Reshaping a nanobody interface with a STAS/SEC14 domain protein

The starting design is a nanobody of 112 residues for which the model finds no reliable position on its target, a STAS/SEC14 domain-containing protein from Cytophagales. All structures and effects described here are computed predictions, and real binding may differ.

The target sequence, which may be one domain of the protein, is: MKSLHHESNLEVTHLLKPNILYCNWIGPQTTEGIKQSGAVILDLQVRHAFRKILNDNTQVVGPWHLAARWTADEWFPAMVNAGMTHFAWVLSPNVFAETSAKRALPTGDVVTTFKSYDDAFAWLTDKP

The starting nanobody sequence is: EVQLVESGGGLVQAGGSLRLSCVASGIDVEDNLLAWYRQPPGNERDWVATILKEDIMYADSVKGRFTVSRDNAKNTLYLQMNSLEPEDTATYYCWDDDDEIWGQGTLVTVSS

Predicted structure:
Amino acid sequence: MKSLHHESNLEVTHLLKPNILYCNWIGPQTTEGIKQSGAVILDLQVRHAFRKILNDNTQVVGPWHLAARWTADEWFPAMVNAGMTHFAWVLSPNVFAETSAKRALPTGDVVTTFKSYDDAFAWLTDKP
Amino acid sequence: EVQLVESGGGLVQAGGSLRLSCVASGIDVEDNLLAWYRQPPGNERDWVATILKEDIMYADSVKGRFTVSRDNAKNTLYLQMNSLEPEDTATYYCWDDDDEIWGQGTLVTVSS
């Protein structure tokens, strides 16, 4: 695996063999922080054209509701336009973070949610 | 129609206390995901605290100083603010996440 980005709220890693972009979000997230970190992931997506993203929210705490509509309506479409075909979202056990993520879901079939990393990883590796 | 009406703001000296109220109509405060946000002058709205059932969470900047509570009989959400600092100066808003409705806000000014 290769680290592509490291910040206090977000670690982005390339899982080389399965060719998966792993996004590990950590701690509380602010609206501005989500938009800034989302732009970093999008730049990596544009440059590398990853098809499969594993998004891990298991360490996210607290709400981020104010960024949910932007995530659903702007960020996800931009990621799809940049080549993303599958997004596996491991939900936070924190009820407020989980609720924010559910509000951020886009239309269509590109995103599937999971309770565990192992299930999300297995789902992604089963895709073309 | 869902409405949220904040009150209880005012001018207070640093170290002082205030209690804000958010009276809801059209929803039950006991059942909805509700939050307090604040908007400092010239800045974006910042999250302060969120409540759902018995689960409450606070922003790090207010933890230990602010307390959220509710009175289900009065359908009112409260924000008890203690040990106020000048940095707490803001318009405070009540938010109903389920309906995406803001109150009109109540101004809190903390002087040094």
């Amino acid at each position: 695996m290769k680290s592509l980005h490291h910040e206090s709220n977000l670690e982005v890693t390339h899982l080389l063999k399965p060719n998966i972009l792993y996004c590990n979000w950590i701690g509380p997230q602010t609206t501005e922080g989500i938009k800034q970190s989302g732009a970093v992931i999008l730049d990596l997506q544009v440059r590398h054209a990853f098809r499969k993203i594993l998004n891990d929210n298991t360490q996210v705490v607290g709400p981020w509701h104010l960024a949910a509509r932007w995530t659903a309506d702007e960020w996800f479409p931009a990621m799809v336009n940049a080549g993303m075909t599958h997004f596996a979202w491991v939900l936070s056990p924190n009820v407020f973070a989980e609720t924010s993520a559910k509000r951020a879901l886009p239309t269509g079939d590109v995103v599937t949610t999971f309770k565990s990393y192992d299930d999300a990883f297995a789902w992604l590796t089963d895709k073309p | 129609e869902v409405q949220l009406v904040e009150s209880g703001g005012g001018l207070v000296q640093a170290g002082g206390s205030l209690r804000l109220s958010c009276v809801a109509s059209g929803i039950d405060v006991e059942d909805n995901l509700l939050a307090w946000y604040r908007q400092p002058p010239g800045n974006e709205r910042d999250w302060v605290a969120t409540i759902l059932k018995e689960d409450i969470m606070y922003a790090d900047s207010v933890k230990g100083r602010f307390t959220v509570s509710r009175d289900n009989a009065k359908n009112t959400l409260y924000l008890q603010m203690n040990s106020l600092e000048p940095e707490d100066t803001a318009t405070y808003y009540c938010w109903d996440d389920d309906d995406e409705i803001w109150g009109q806000g109540t101004l809190v000014t903390v002087s040094s």

Residues are numbered sequentially along each chain, not by an antibody scheme. Every edit is in the nanobody, and each mutant is made from and compared with the best design so far, called the baseline.

The first mutant carries L52Y, which exchanges a CDR2 leucine with no assignable contacts for a larger, aromatic tyrosine. Predicted binding is reduced. The nanobody's position remains uncertain, so contacts cannot explain the decline, and the starting design stays as the baseline.

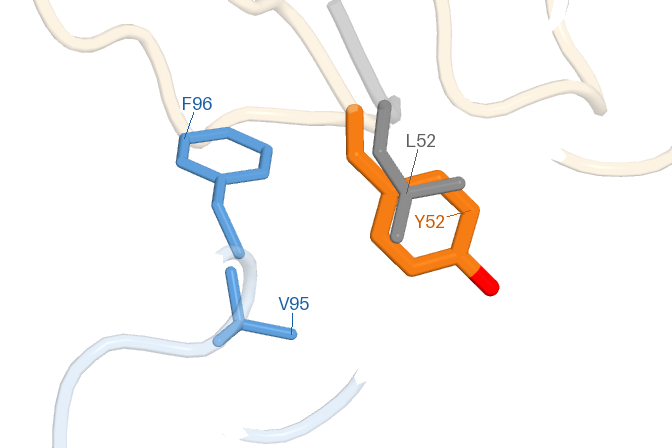
L52Y near target Val95 and Phe96, with the old side chain in gray, the new one in orange and target residues in blue. These views use one predicted model apiece and draw its polar contacts as dashes; the text counts only contacts that most of the models share.

The next mutant combines I51Y and M57S in CDR2 with D98Y and E100F in CDR3, again at positions with no established partners. It is less likely to bind, by the model. Adding three aromatic rings and removing two negative charges yields no dependable placement, and the loss cannot be traced to any one edit.

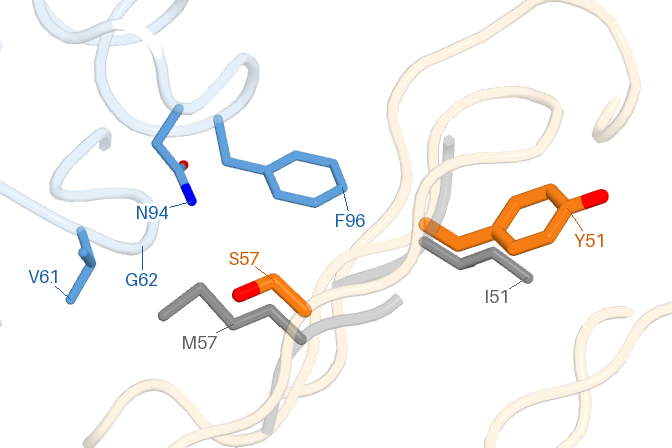
M57S and I51Y with target Val61, Gly62, Asn94 and Phe96.

T50G removes the side chain of Thr50 in CDR2, whose contacts are likewise undefined. This mutant is expected to be a stronger binder and becomes the baseline. The nanobody now takes up a defined position, with Gly50 just grazing the target's Phe96. Since glycine offers almost no surface of its own, the likely benefit is room: the branched threonine may have obstructed the phenylalanine ring or restricted the local backbone.

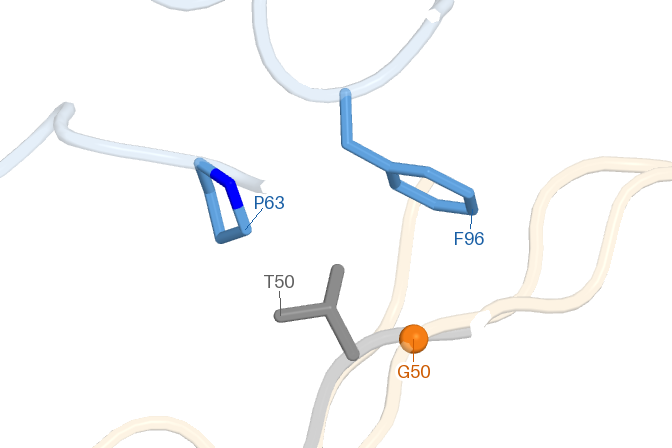
T50G beside target Pro63 and Phe96.

In CDR3, D99E lengthens Asp99, which has no lasting contact with the target, by one methylene group. Predicted binding is essentially unchanged, and the edit is not kept. Glu99 finds no regular partner either, as is reasonable for a conservative change outside the contact surface.

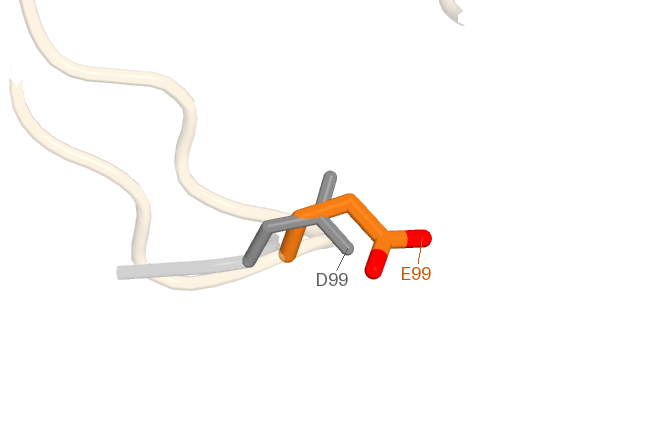
D99E, with no target residue near enough to be drawn.

L33P and I56L are made together. Leu33 in CDR1 rests against the target's Phe96 and Thr99, while Ile56 in CDR2 only brushes Phe96. The pair is predicted to be severely damaging, and the model can no longer place the nanobody reliably. Losing the leucine's hydrophobic cover with nothing to replace it is a plausible cause, although the altered branching at position 56 may also matter.

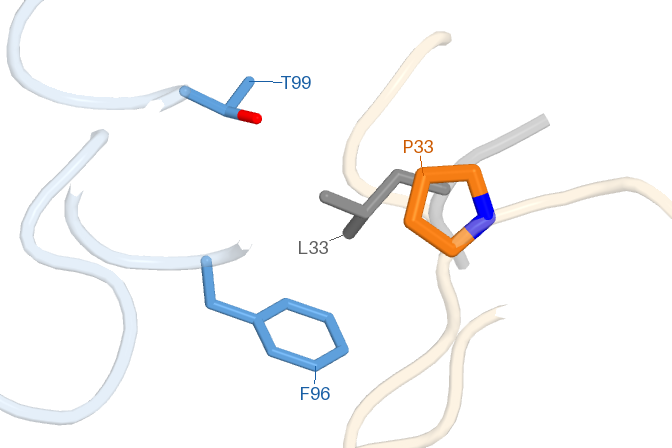
L33P next to target Phe96 and Thr99.

E100Q neutralizes Glu100 in CDR3, which forms salt bridges with the target's Arg69 and Arg103 and also lies against the latter. The edit is predicted to be tolerated, without a clear gain, so the baseline keeps its glutamate. Gln100 retains only a glancing contact with Arg103. The salt bridges may therefore contribute little overall, as often happens when exposed charges are almost as well satisfied by water.

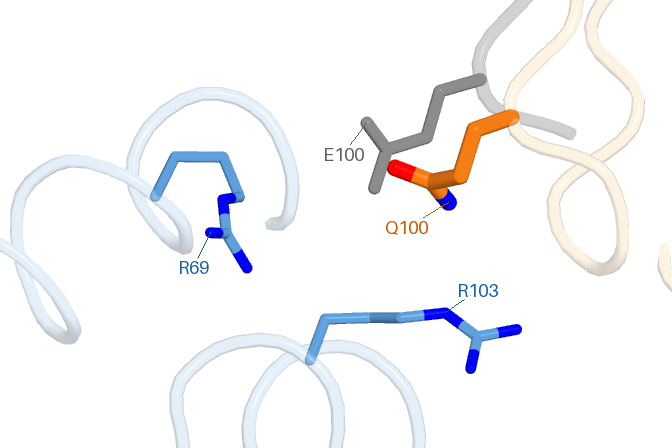
E100Q with target Arg69 and Arg103.

D98E extends another acidic CDR3 residue, Asp98, whose backbone hydrogen-bonds to the target's Arg103. Predicted binding is improved, and the edit is carried forward. Yet Glu98 makes only slight contact with Arg103. Elsewhere, the nanobody's Tyr37 and Trp95 lose their hydrogen bonds to target His65, and Tyr37 also stops packing against it. The interface appears to shift, but these contacts do not account for the gain.

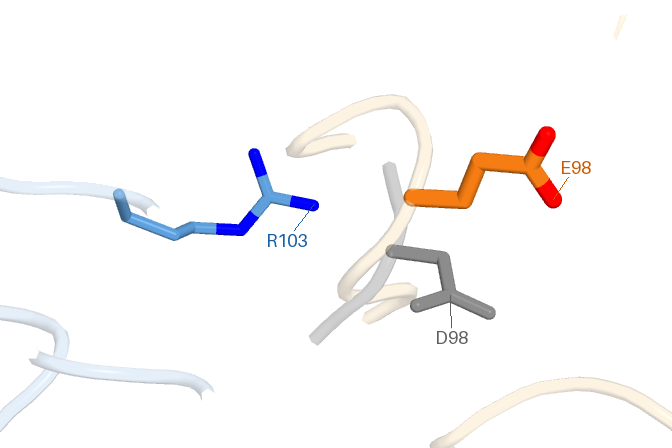
D98E beside target Arg103.

L33A trims Leu33, still lying against the target's Phe96 and Thr99, to a methyl side chain. By the model, this mutant is far less likely to bind, and its position on the target becomes uncertain. Because the edit is made alone, it shows that this baseline depends on Leu33, probably because it needs hydrophobic bulk on that part of the binding face.

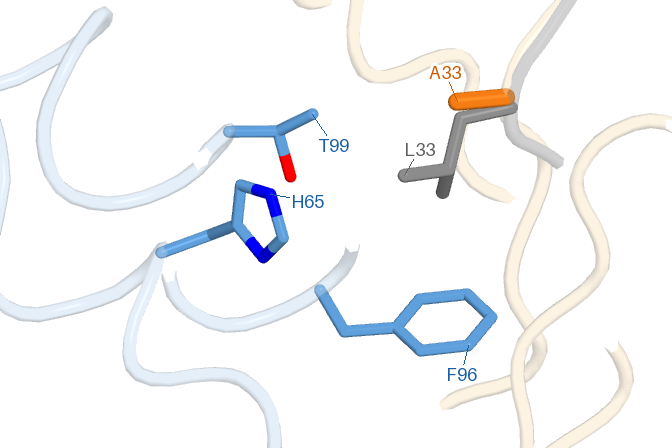
L33A, laid onto the baseline's pose, with target His65, Phe96 and Thr99.

The following mutant pairs L52I with D97Y. Leu52 lightly touches the target's Val95 and Phe96. Asp97 in CDR3 hydrogen-bonds to target His65 and holds Arg103 through both a salt bridge and a backbone hydrogen bond. The result is expected to be a weaker binder and is set aside. Ile52 sits against Phe96, while Tyr97 spreads over His65, Thr99 and Arg103 and hydrogen-bonds to the Thr99 backbone. In this setting the added packing may not repay the loss of the aspartate's polar interactions, though the two edits cannot be separated.

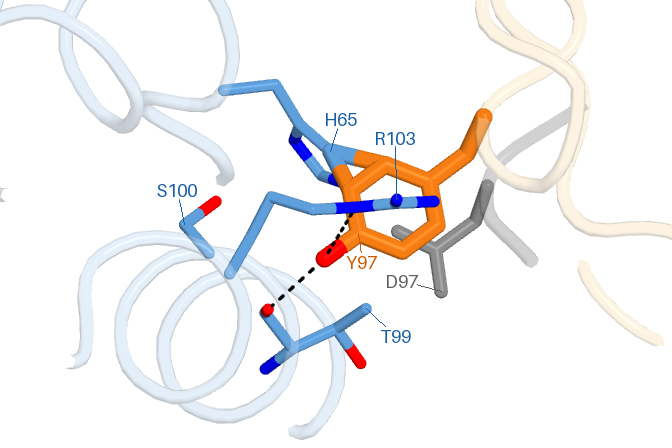
D97Y among target His65, Thr99, Ser100 and Arg103.

L52I and D97Y are then combined with two CDR1 edits, L33P and A35L. Leu52 and Asp97 start with the contacts just described, Leu33 covers the target's Phe96 and Thr99, and Ala35 has no persistent partner. Together the four edits are predicted to be advantageous, and all enter the baseline. Pro33 makes no sustained contact, but Leu35 reaches target Pro63, and Ile52 packs against both Val95 and Phe96. Tyr97 makes the same contacts as in the previous mutant and also keeps the backbone hydrogen bond to Arg103, while the nanobody's Asp55 loses its packing against Phe96.

Three of these edits have already appeared in mutants with reduced predicted binding, so their setting evidently matters. One interpretation is that Leu35 restores nearby the hydrophobic bulk given up at position 33, letting the other residues settle differently. The comparison with the previous mutant, however, supports only the two CDR1 edits as a pair.

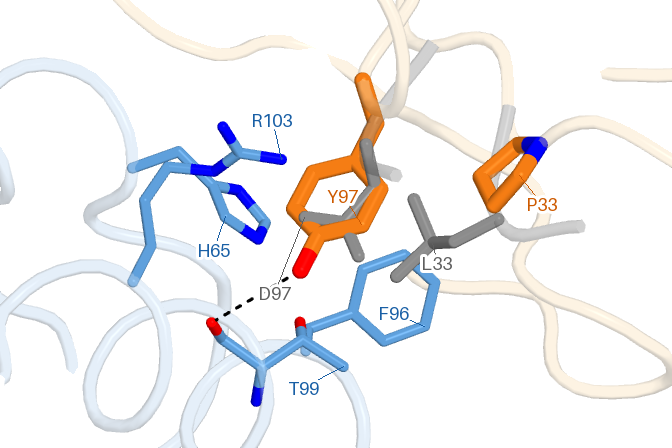
D97Y and L33P with target His65, Phe96, Thr99 and Arg103.

K53E and M57Q both alter CDR2. Lys53 has no consistent contact, whereas Met57 lies across the target's Val61, Gly62 and Phe96. The model rates this mutant more likely to bind, and it becomes the baseline. Gln57 stays against Phe96 and adds a hydrogen bond to target Asn94, Glu53 skims Val95, and the nanobody's Asp55 returns to Phe96. Glutamine may suit this border between nonpolar and polar surface because its methylene groups can pack while its amide bonds, but the charge reversal at position 53 could also contribute.

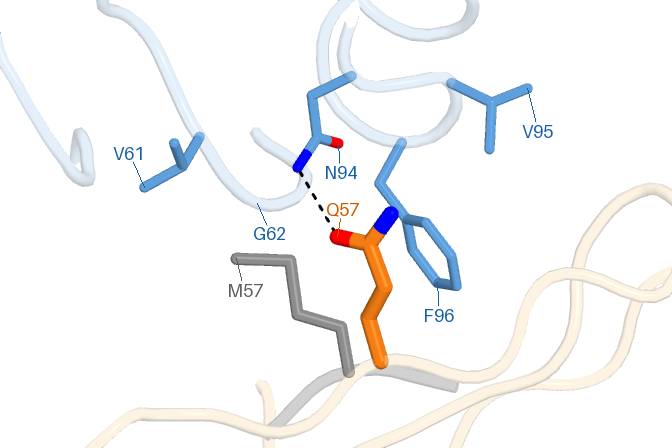
M57Q with target Val61, Gly62, Asn94, Val95 and Phe96.

Another mutant brings together I51F, Q57I, W95M and E100W. In the baseline, Ile51 grazes target Phe96, Gln57 engages Asn94 and Phe96, the CDR3 residue Trp95 lies on His65 and Leu66, and Glu100 pairs with Arg69 and Arg103. Predicted binding is greatly reduced, and no trustworthy arrangement of the complex remains. Isoleucine cannot reproduce the glutamine's hydrogen bond, methionine lacks the tryptophan's broad face, and the new rings may crowd the site. Any of these could be responsible.

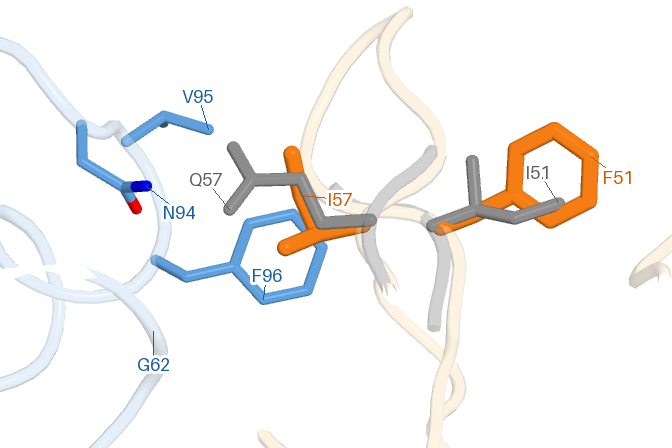
Q57I and I51F, laid onto the baseline's pose, with target Gly62, Asn94, Val95 and Phe96.

L35F, G50T, D55Y and Y97I are tried on the same baseline. Leu35 now contacts the target's Pro63 and Phe96, Gly50 is just within reach of Phe96, Asp55 rests on Val95 and Phe96, and Tyr97 spans His65, Thr99 and Arg103. This mutant is expected to be a much weaker binder, and the model cannot settle on where it sits. Three larger side chains around Phe96, including the original threonine at position 50, may overfill that space, while isoleucine at position 97 has neither ring nor hydroxyl.

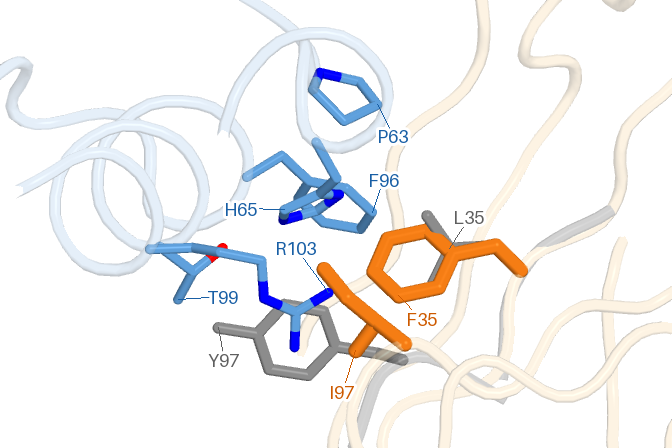
Y97I and L35F, laid onto the baseline's pose, with target Pro63, His65, Phe96, Thr99 and Arg103.

D28T and I51V change Asp28 in CDR1, which has no stable partner, and Ile51, at the edge of target Phe96. Predicted binding stays about the same, and neither edit is retained. Thr28 remains uninvolved and Val51 keeps the same marginal contact, suggesting that these peripheral positions accept modest changes.

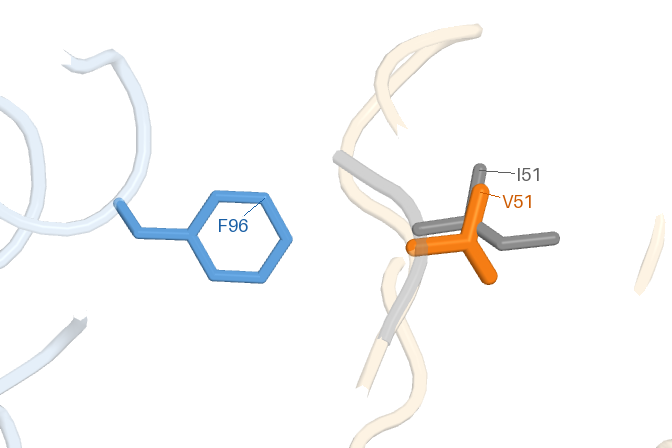
I51V near target Phe96.

L35V, I52T, D55W and Y97Q form the next combination. Leu35, Ile52 and Asp55 all border the target's Phe96, with Pro63 or Val95 alongside, and Tyr97 lies on His65 while bonding to Thr99 and Arg103. These edits are predicted to be highly damaging, leaving the nanobody without a credible placement. The smaller valine and more polar threonine probably weaken hydrophobic packing, tryptophan may be too large, and glutamine gives up the aromatic surface. Their separate effects are unknown.

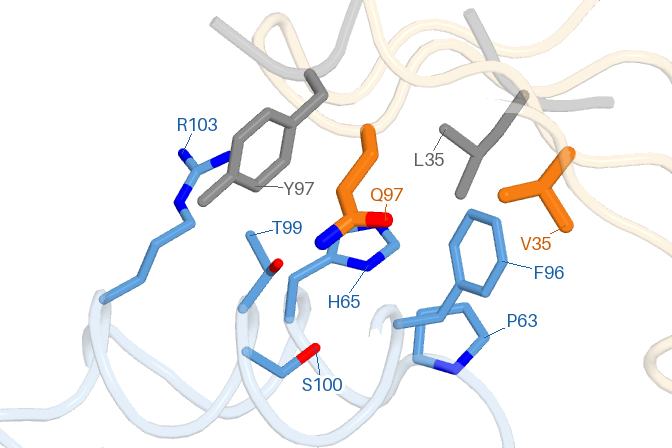
Y97Q and L35V with target Pro63, His65, Phe96, Thr99, Ser100 and Arg103.

G50F and Y97G place a ring where Gly50 narrowly meets target Phe96 and remove the one covering His65, Thr99 and Arg103. By the model, binding is far less likely, and the complex is again poorly defined. Phenylalanine may fill the space that Phe96 needs, consistent with the earlier benefit of removing threonine, while glycine at position 97 would sacrifice packing and could loosen CDR3.

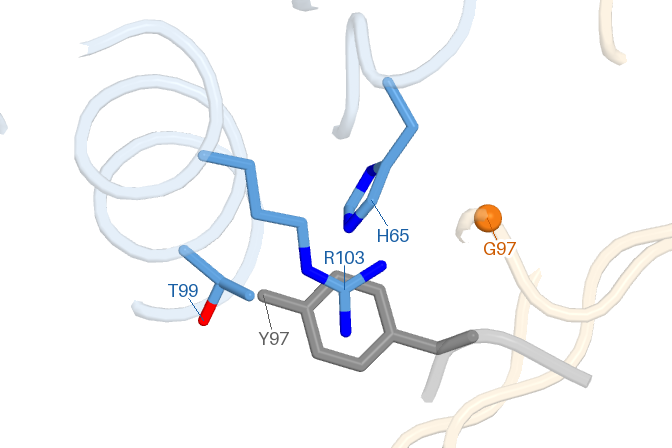
Y97G with target His65, Thr99 and Arg103.

The best design overall is the baseline established by K53E and M57Q, which also carries L33P, A35L, T50G, L52I, D97Y and D98E. It is expected to be a much stronger binder than the starting design, and the model is confident of its interface.

Its sequence is: EVQLVESGGGLVQAGGSLRLSCVASGIDVEDNPLLWYRQPPGNERDWVAGIIEEDIQYADSVKGRFTVSRDNAKNTLYLQMNSLEPEDTATYYCWDYEDEIWGQGTLVTVSS

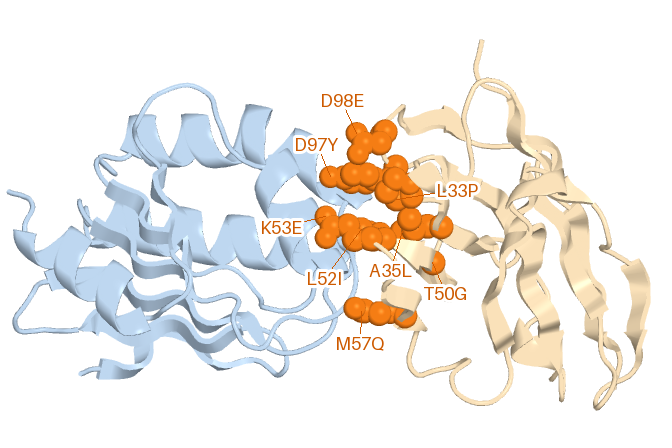
The whole final complex, with the target in pale blue, the nanobody in pale orange and side chains that differ from the start as orange spheres.

The predictions favor a binder that surrounds the target's Phe96 without crowding it. Medium-sized aliphatic side chains serve here, with the nanobody's Leu35 also reaching Pro63 and Ile52 reaching Val95. Asp55 adds packing, framework Trp47 covers Gly62, Pro63 and Phe96, and Gly50 appears to leave room for the ring. At the rim, Gln57 combines packing with a hydrogen bond to target Asn94.

On the neighbouring helical surface, the favored design is aromatic. The nanobody's Tyr37, Trp95 and Trp102 gather around target Leu66, with Trp95 also on His65, and Tyr97 lies across His65, Thr99 and Arg103 with supporting hydrogen bonds, although it is part of a gain only alongside the CDR1 edits. The nanobody's Glu100 complements Arg69 and Arg103, but neutral glutamine does about as well in the earlier baseline where it is tried. The predictions disfavor removing hydrophobic bulk from CDR1 without replacing it, as well as combinations that force large rings around Phe96 or strip the aromatic side chains from binder positions 95 and 97. Such positions are best judged together, since edits that reduce predicted binding in one combination can belong to an improvement in another.